The target is a CARD domain-containing protein from Plectus sambesii.

Target sequence: MDSKEQHALNYCMTLIVDNMNVMSVVDHLRVILTNEEVEIIKAIEISQNQRRELIDILRRKEKQQTPFKRLLRALSSDRVGQGWLANEIQAIYNQEDKVTEFGRVTNVLLSGAEIDDALQK

Starting minibinder: SRMTRAELRSKLPQAREMLAYFRRNLRRARREPGALSPLQVRRSRRGRRDARWAIRVLRRKLA

Here is the predicted structure of the unmutated complex.
């Protein structure tokens, strides 16, 4: 999982831990979850810890398995019915994308000469 | 190479939005330890600094 995806999950972790329909999400993620991983999740008694464990498992998946995209799709599915949570996570991810684009603008605006002028103040 | 005044004006709101975003990240990190990784905290501090500088430069060019 890349740094923008990690940031979005970390930022929204309280919402995820408090609200995620973990077993419905797991059912949508069976394509990338092993039977062992599903059994580990089922065995956790406290719902908040169960939700954290699913997220921790997804963080460890390989990039080509697209765990972040699949999580948001699962949350948005009719059976899970948590598109609002997917939208919150997506919003933070999109803000990180804007940071990347802004960095290209600042490379132009914050040339050495421009910075030297600003430092005189 | 040079931005027009219209282009410069369009970048000022963008720079202010980014400053607000980095400030929110750093407030979140203070309120909830672990909400941002050490890497994200460092990036947010740099981003806040760069956004402040960009605003200063844009204001000077538009003056």
């Amino acid at each position: 999982m890349d740094s923008k995806e990690q940031h979005a999950l970390n930022y929204c972790m309280t919402l995820i831990v408090d609200n995620m329909n973990v077993m419905s999400v797991v059912d949508h993620l069976r394509v990338i979850l092993t039977n062992e991983e599903v059994e580990i999740i089922k065995a956790i008694e406290i719902s908040q810890n169960q939700r954290r464990e699913l997220i921790d498992i997804l963080r460890r998946k390989e990039k080509q398995q697209t765990p972040f995209k699949r999580l948001l799709r699962a949350l948005s599915s009719d059976r899970v019915g948590q598109g609002w949570l997917a939208n919150e996570i997506q919003a933070i991810y999109n803000q990180e994308d804007k940071v990347t684009e802004f960095g290209r603008v600042t490379n132009v605006l914050l040339s050495g000469a421009e910075i030297d002028d600003a430092l005189q103040k | 190479s040079r931005m027009t005044r219209a282009e410069l004006r369009s970048k000022l709101p963008q720079a202010r939005e980014m400053l607000a975003y980095f400030r929110r990240n750093l407030r979140r990190a203070r309120r909830e330890p672990g909400a941002l990784s050490p890497l994200q905290v460092r990036r947010s501090r740099r981003g806040r600094r760069d956004a402040r500088w960009a605003i200063r430069v844009l204001r000077r060019k538009l003056a």

None of these binders has been made or tested, and every structure and binding effect described here is a prediction.

## Variant 1

The binder's Lys11, on its first helix, rests against the target's Val105. What happens with phenylalanine in place of Lys11?

Result: Predicted binding is improved, and this variant becomes the current lead. The ring touches the target's Phe102, Val105, Thr106 and Leu109, a largely nonpolar patch that probably suits it better than a charged chain.

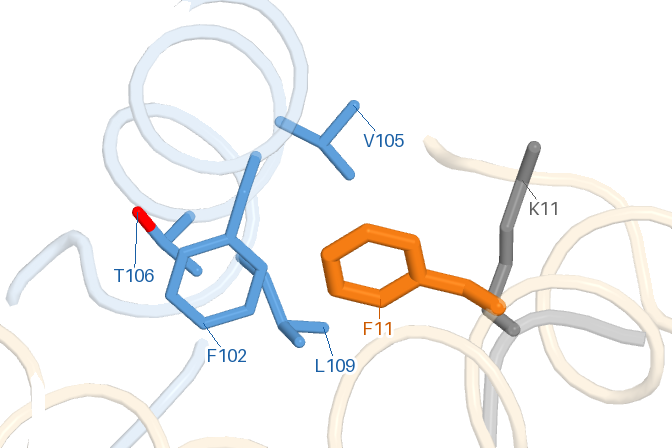
Phenylalanine in place of Lys11 near target Phe102, Val105, Thr106 and Leu109, with the old side chain gray, the new one orange and the target's residues blue. In every panel, a dashed line is a polar contact in that particular model; the text goes by what most predictions agree on, which may be fewer bonds.

## Variant 2

On the second helix, Gln40 lies against the target's His7. How does phenylalanine in place of Gln40 fare?

Result: Predicted binding is essentially unchanged, so the lead stays. The ring meets the target's His7 and Glu96, but losses elsewhere, including a hydrogen bond to target Thr14, may offset this.

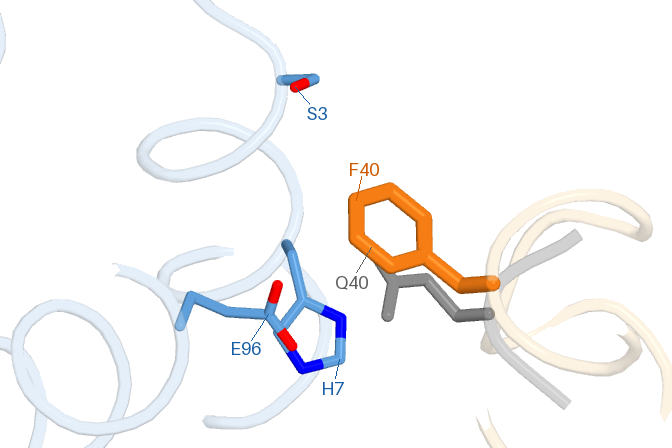
Phenylalanine in place of Gln40, with target Ser3, His7 and Glu96.

## Variant 3

Leu58, late in the second helix, contacts the target's Leu109. What does proline in place of Leu58 do?

Result: This is a poorer predicted binder. Proline makes no lasting contact, and nearby Trp53 and Arg60 lose contacts too. Lacking a backbone NH, proline may also disturb the helix.

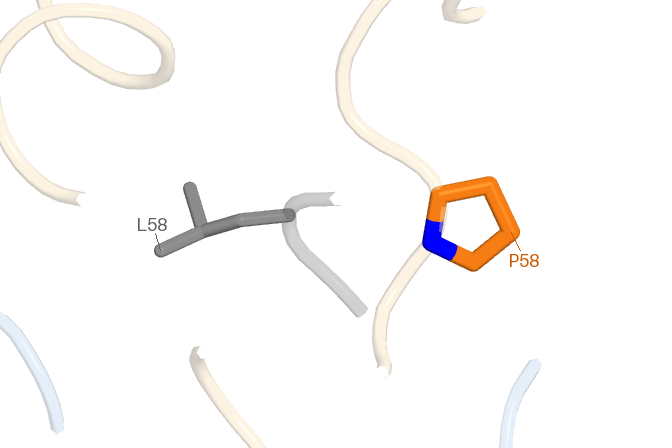
Proline in place of Leu58 in an overlay, with no target residue near enough to draw.

## Variant 4

Phe11 covers the target's nonpolar patch, and Phe22 touches target Val99 and Phe102. Tyr21 hydrogen-bonds to target His7 and Glu96, and Arg43 forms a salt bridge with that glutamate. What follows from histidine in place of Phe11, threonine in place of Tyr21, isoleucine in place of Phe22 and phenylalanine in place of Arg43?

Result: The variant comes out far behind in the prediction, with no reliable placement on the target. Ring contacts and polar bonds are removed together, so no single mutation can be blamed.

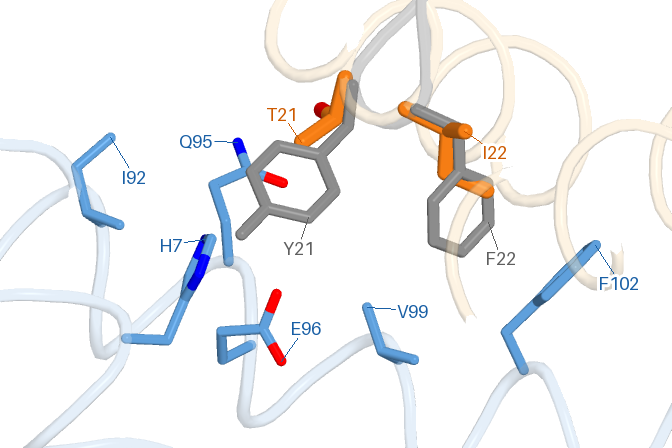
Threonine in place of Tyr21 and isoleucine in place of Phe22, overlaid near target His7, Glu96, Val99 and Phe102.

## Variant 5

Gln40 still lies against the target's His7. What about leucine in place of Gln40?

Result: The prediction puts it about level with the lead, which stays. Leucine keeps the His7 contact while a few others drop away, suggesting that nonpolar character alone adds little here.

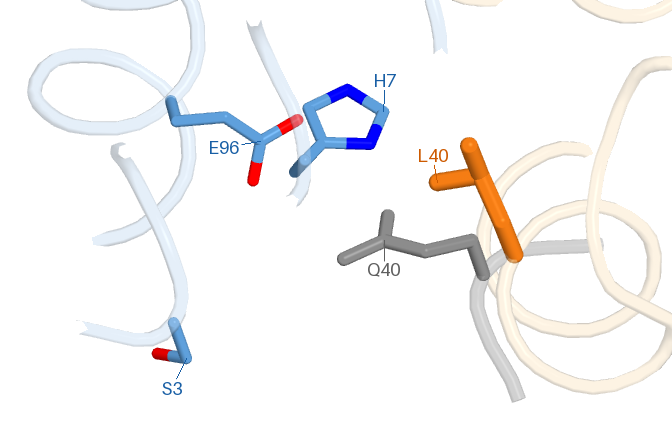
Leucine in place of Gln40, with target Ser3, His7 and Glu96.

## Variant 6

On the first helix, Met18 touches the target's Lys98, Val99 and Phe102, while Asn25 only grazes target His7, Tyr11 and Glu96. What is the effect of valine in place of Met18 and threonine in place of Asn25?

Result: The pair makes a better predicted binder and is carried forward. Val18 keeps the Val99 and Phe102 contacts, Thr25 settles against target Tyr11, and the binder's Ala15 and Ala54 now meet Phe102. Shorter side chains may allow a closer fit, though their shares cannot be separated.

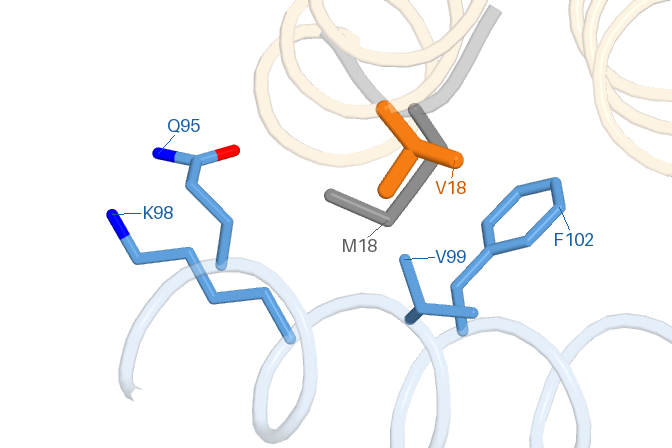
Valine in place of Met18, with target Gln95, Lys98, Val99 and Phe102.

## Variant 7

Arg28, on the first helix, lies along the target's Tyr11 and hydrogen-bonds to its backbone. How does alanine in place of Arg28 compare?

Result: Predicted binding is sharply reduced, and the model finds no convincing complex. Alanine is probably too short to cover the tyrosine, and its side chain cannot hydrogen-bond.

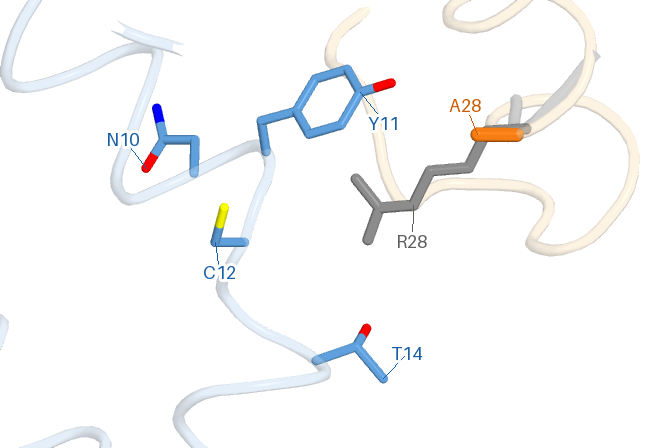
Alanine in place of Arg28, overlaid near target Asn10, Tyr11, Cys12 and Thr14.

## Variant 8

Arg2, in a loop, has no persistent contact. Tyr21 and Arg43 both bond to the target's Glu96, and Leu58 touches target Leu109. What comes of aspartate in place of Arg2, tryptophan in place of Tyr21, tyrosine in place of Arg43 and alanine in place of Leu58?

Result: This is a much poorer predicted binder, with no dependable binding mode. Changing both partners of Glu96 is one plausible cause among several.

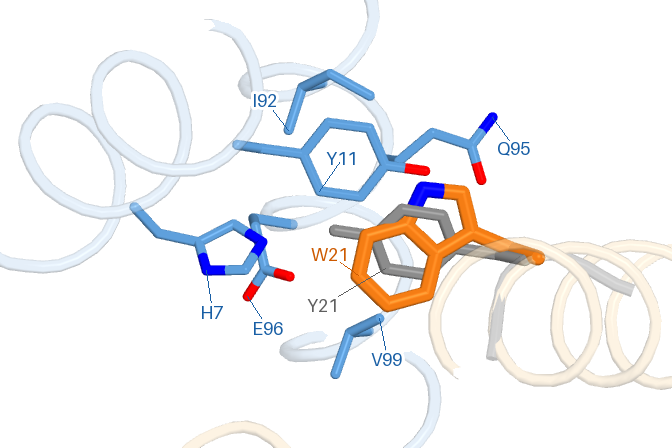
Tryptophan in place of Tyr21, overlaid near target His7, Gln95, Glu96 and Val99.

## Variant 9

Arg43, on the second helix, pairs with the target's Glu96. What happens with only glutamine in place of Arg43?

Result: The variant falls far behind in the prediction and cannot be placed with confidence. Glutamine is polar but shorter and neutral, so the site appears to need arginine's charge, reach or both.

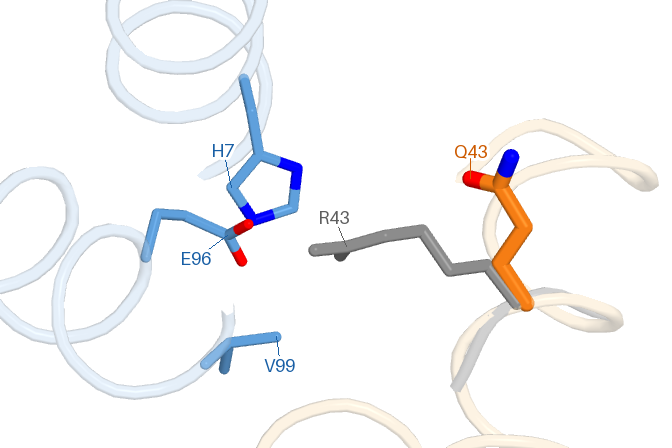
Glutamine in place of Arg43, overlaid near target His7, Glu96 and Val99.

## Variant 10

In the current lead, Phe11 touches the target's Val105 and Leu109, and Thr25 touches target Tyr11. What do lysine in place of Phe11 and asparagine in place of Thr25 do?

Result: Predicted binding is greatly reduced, and no trustworthy complex emerges. Only Val18 now differs from the start, which suggests that the lead depends on Phe11, Thr25 or both.

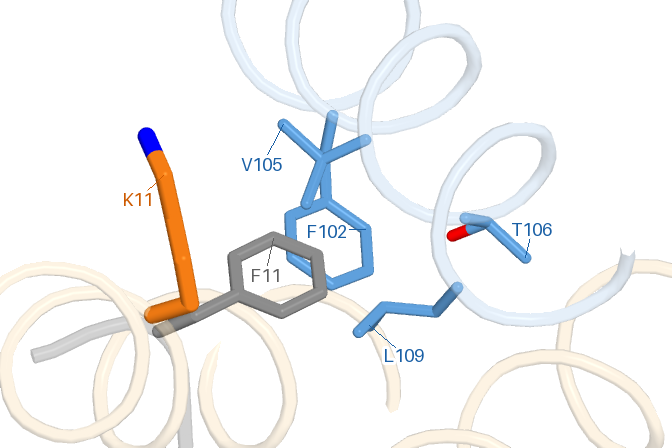
Lysine in place of Phe11, with target Phe102, Val105, Thr106 and Leu109.

## Variant 11

On the second helix, Ala54 sits against the target's Phe102, and Lys61 forms a salt bridge with target Glu114. How do asparagine in place of Ala54 and arginine in place of Lys61 fare?

Result: They give a far poorer predicted binder whose position is uncertain. Arginine keeps the charge, so crowding a polar amide against Phe102 seems the likelier cause, though neither mutation is tried alone.

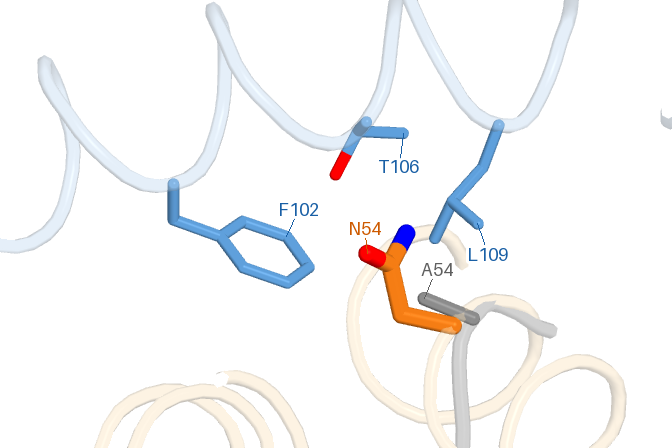
Asparagine in place of Ala54, overlaid near target Phe102, Thr106 and Leu109.

## Variant 12

Among the loop residues, Arg2 has no regular partner and Ala35 skims the target's Asn10. Trp53 covers target Leu109 and Leu110, and Lys61 pairs with target Glu114. What follows from lysine in place of Arg2, arginine in place of Ala35, arginine in place of Trp53 and leucine in place of Lys61?

Result: The variant comes out well behind in the prediction, by a large margin. Arg35 gains a hydrogen bond to the backbone of target Tyr11, but Arg53 and Leu61 only brush the target. Losing the tryptophan's cover and the salt bridge probably outweighs that gain.

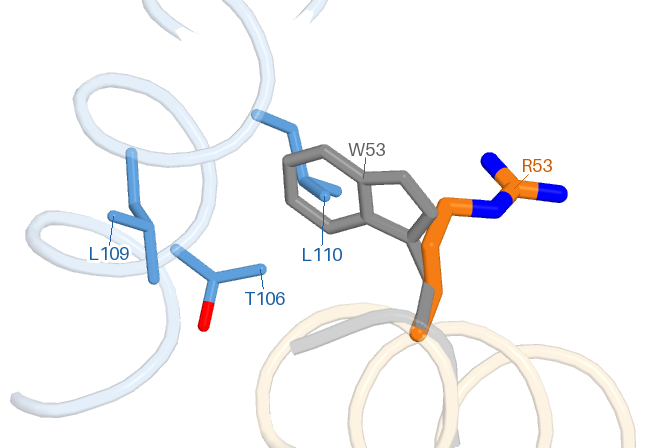
Arginine in place of Trp53, with target Thr106, Leu109 and Leu110.

## Variant 13

Met3 touches the target's Val105, Val108 and Leu109, Leu8 grazes that leucine, and Trp53 covers it. Tyr21 bonds to target His7 and Glu96. What is the effect of leucine in place of Met3, alanine in place of Leu8, phenylalanine in place of Tyr21 and arginine in place of Trp53?

Result: Predicted binding is severely reduced, leaving no credible arrangement. Thinner cover around Leu109 and the missing tyrosine hydroxyl could both contribute.

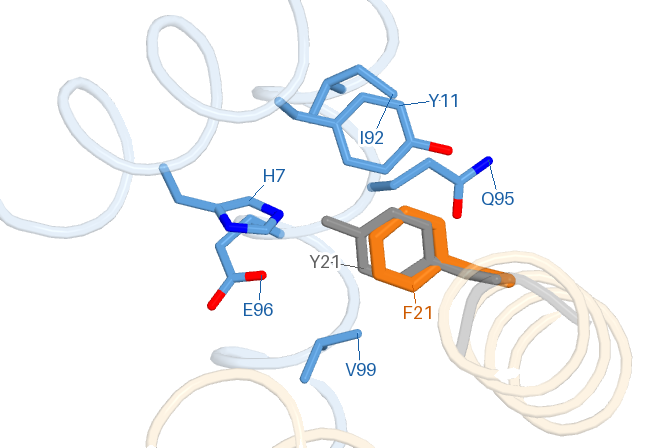
Phenylalanine in place of Tyr21, with target His7, Gln95, Glu96 and Val99.

## Variant 14

Phe11 contacts the target's Val105 and Leu109, while Tyr21 hydrogen-bonds to target His7 and Glu96. What about leucine in place of Phe11 with phenylalanine in place of Tyr21?

Result: The variant is a far poorer predicted binder, and the model cannot settle where it sits. Both swaps look conservative, but phenylalanine lacks tyrosine's hydroxyl and leucine offers less surface than a ring. Either could matter.

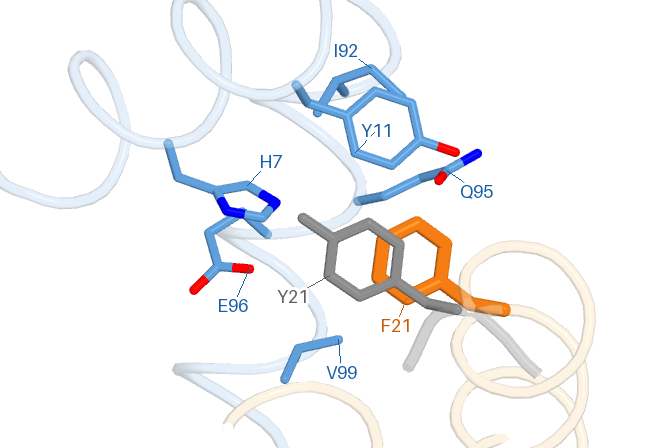
Phenylalanine in place of Tyr21, beside target His7, Tyr11, Ile92 and Glu96.

## Variant 15

The binder's Gln14, on the first helix, makes only glancing contact with the target's Glu101. What does leucine in place of Gln14 do?

Result: Predicted binding is greatly improved, making this the current lead. Leucine lies against the target's Lys98, Glu101 and Phe102, probably burying the ring's edge and the carbon stems of the charged residues. The gain comes even though the binder's Glu17 loses its salt bridge to Lys98.

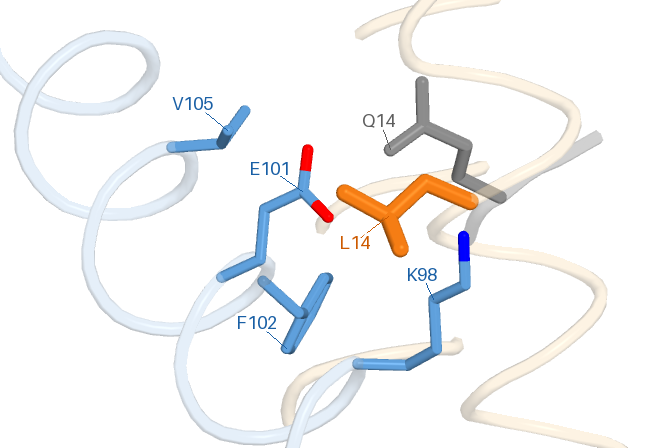
Leucine in place of Gln14, with target Lys98, Glu101, Phe102 and Val105.

## Variant 16

Val18 now touches the target's Lys98, Val99 and Phe102, and Gln40 hydrogen-bonds to target His7. How do methionine in place of Val18 and phenylalanine in place of Gln40 compare?

Result: Predicted binding barely moves, and the lead stays. Methionine meets the same residues as valine, while Phe40 trades the hydrogen bond for contact with target His7, Tyr11 and Glu96, apparently an even exchange.

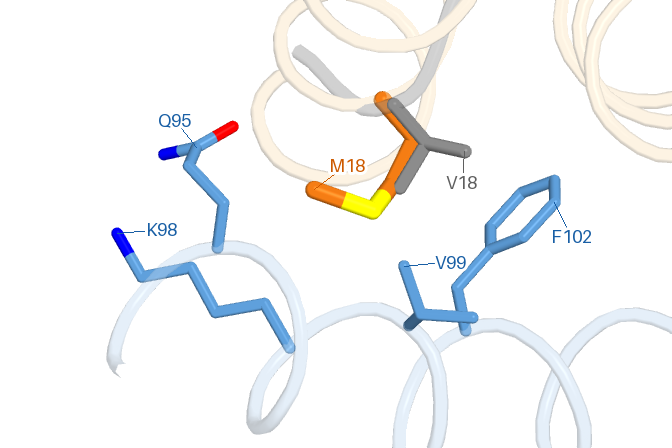
Methionine in place of Val18, with target Gln95, Lys98, Val99 and Phe102.

## Variant 17

Val18 and Gln40 sit as just described, Arg28 bonds to and lies along the target's Tyr11, and Val57 touches target Leu109. What comes of methionine in place of Val18, leucine in place of Arg28, phenylalanine in place of Gln40 and phenylalanine in place of Val57?

Result: This variant comes out ahead in the prediction, and all four mutations are carried forward. Phe57 spans the target's Leu109 and Ala113, and Leu28 stays against Tyr11. Since the other pair was neutral, the gain probably involves one or both of these. Given alanine's earlier result, position 28 seems to need bulk more than a hydrogen bond.

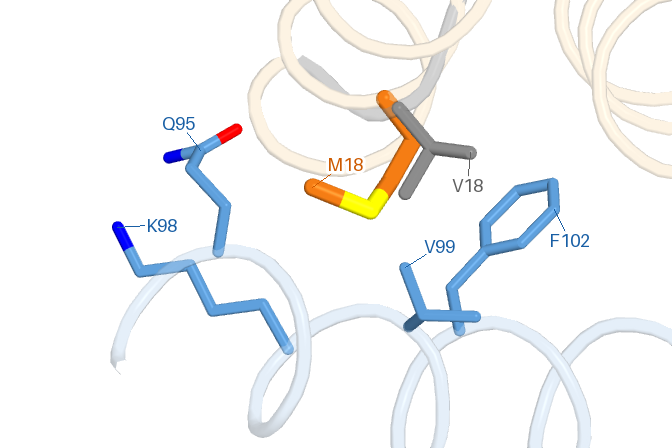
Methionine in place of Val18, beside target Gln95, Lys98, Val99 and Phe102.

## Variant 18

Tyr21 hydrogen-bonds to the target's His7 and Glu96 and rests on target Gln95 and Val99. What happens with only threonine in place of Tyr21?

Result: Predicted binding is heavily reduced. Thr21 touches just Gln95, and the binder shifts, loosening the contacts of its Met3, Phe11 and Leu14. Threonine has a hydroxyl but presumably lacks the reach to anchor the helix.

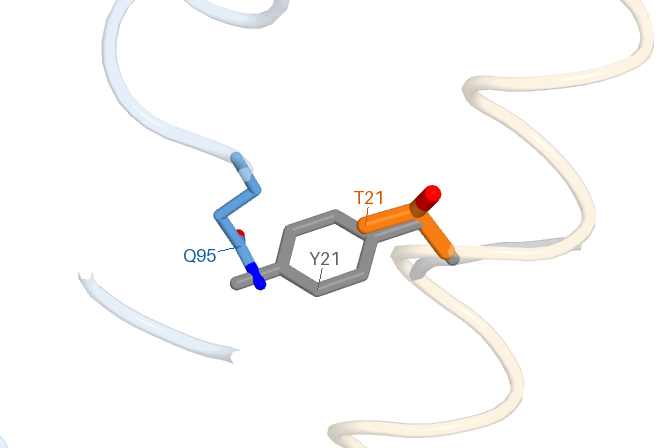
Threonine in place of Tyr21 in an overlay, with target Gln95.

## Variant 19

Arg24, on the first helix, lightly brushes the target's Tyr11 and Gln95. How does histidine in place of Arg24 fare?

Result: Predicted binding is about the same, so the lead stays. Histidine also only skims Tyr11, suggesting that this position contributes little.

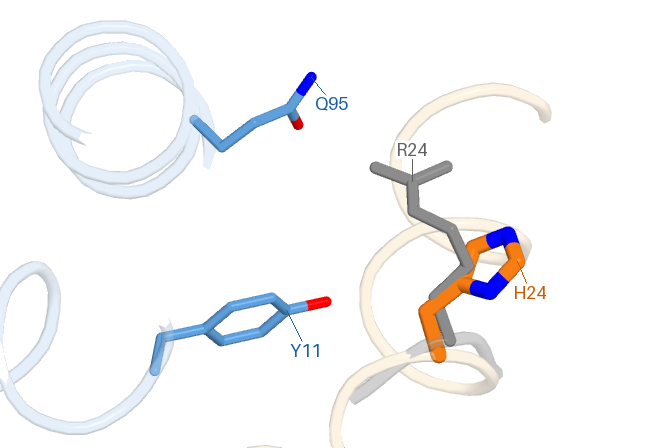
Histidine in place of Arg24, with target Tyr11 and Gln95.

## What the predictions favor

Variant 17 is the best design overall and a far better predicted binder than the start. It carries Phe11, Leu14, Thr25, Leu28, Phe40 and Phe57, with the original Met18 restored.

Final sequence: SRMTRAELRSFLPLAREMLAYFRRTLRLARREPGALSPLFVRRSRRGRRDARWAIRFLRRKLA

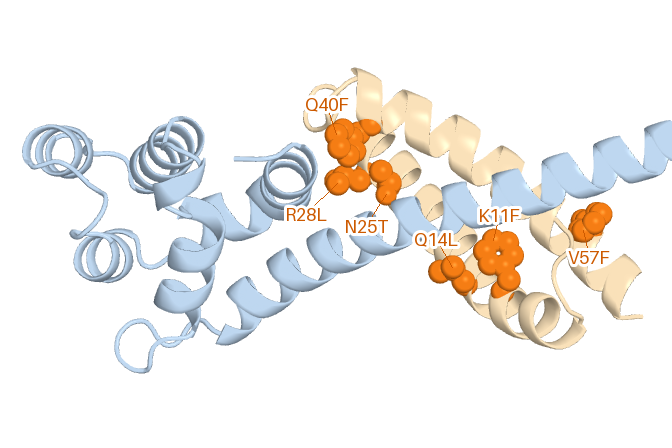
The final complex, with the target pale blue, the binder pale orange and the side chains that differ from the start as orange spheres.

The predictions favor nonpolar cover along the target's helical face from Val99 through Phe102 and Val105 to Leu109 and Leu110. The clearest support is for phenylalanine at binder position 11 and leucine at 14. Met18, Phe22, Trp53, Phe57 and Leu58 complete that cover, although their individual contributions are less certain.

Around the target's His7 and Glu96, the predictions favor specific polar partners: tyrosine at binder position 21 and arginine at 43. The target's Tyr11 appears to want a substantial side chain at binder position 28, with Thr25 alongside. Binder positions 24 and 40 tolerate the replacements tried.

They disfavor shortening Tyr21, neutralizing Arg43, trimming position 28 to alanine and putting proline at 58. With less certainty, because those mutations came in groups, they also disfavor polar or charged side chains at binder positions 11, 53 and 54, which face the target's nonpolar surface.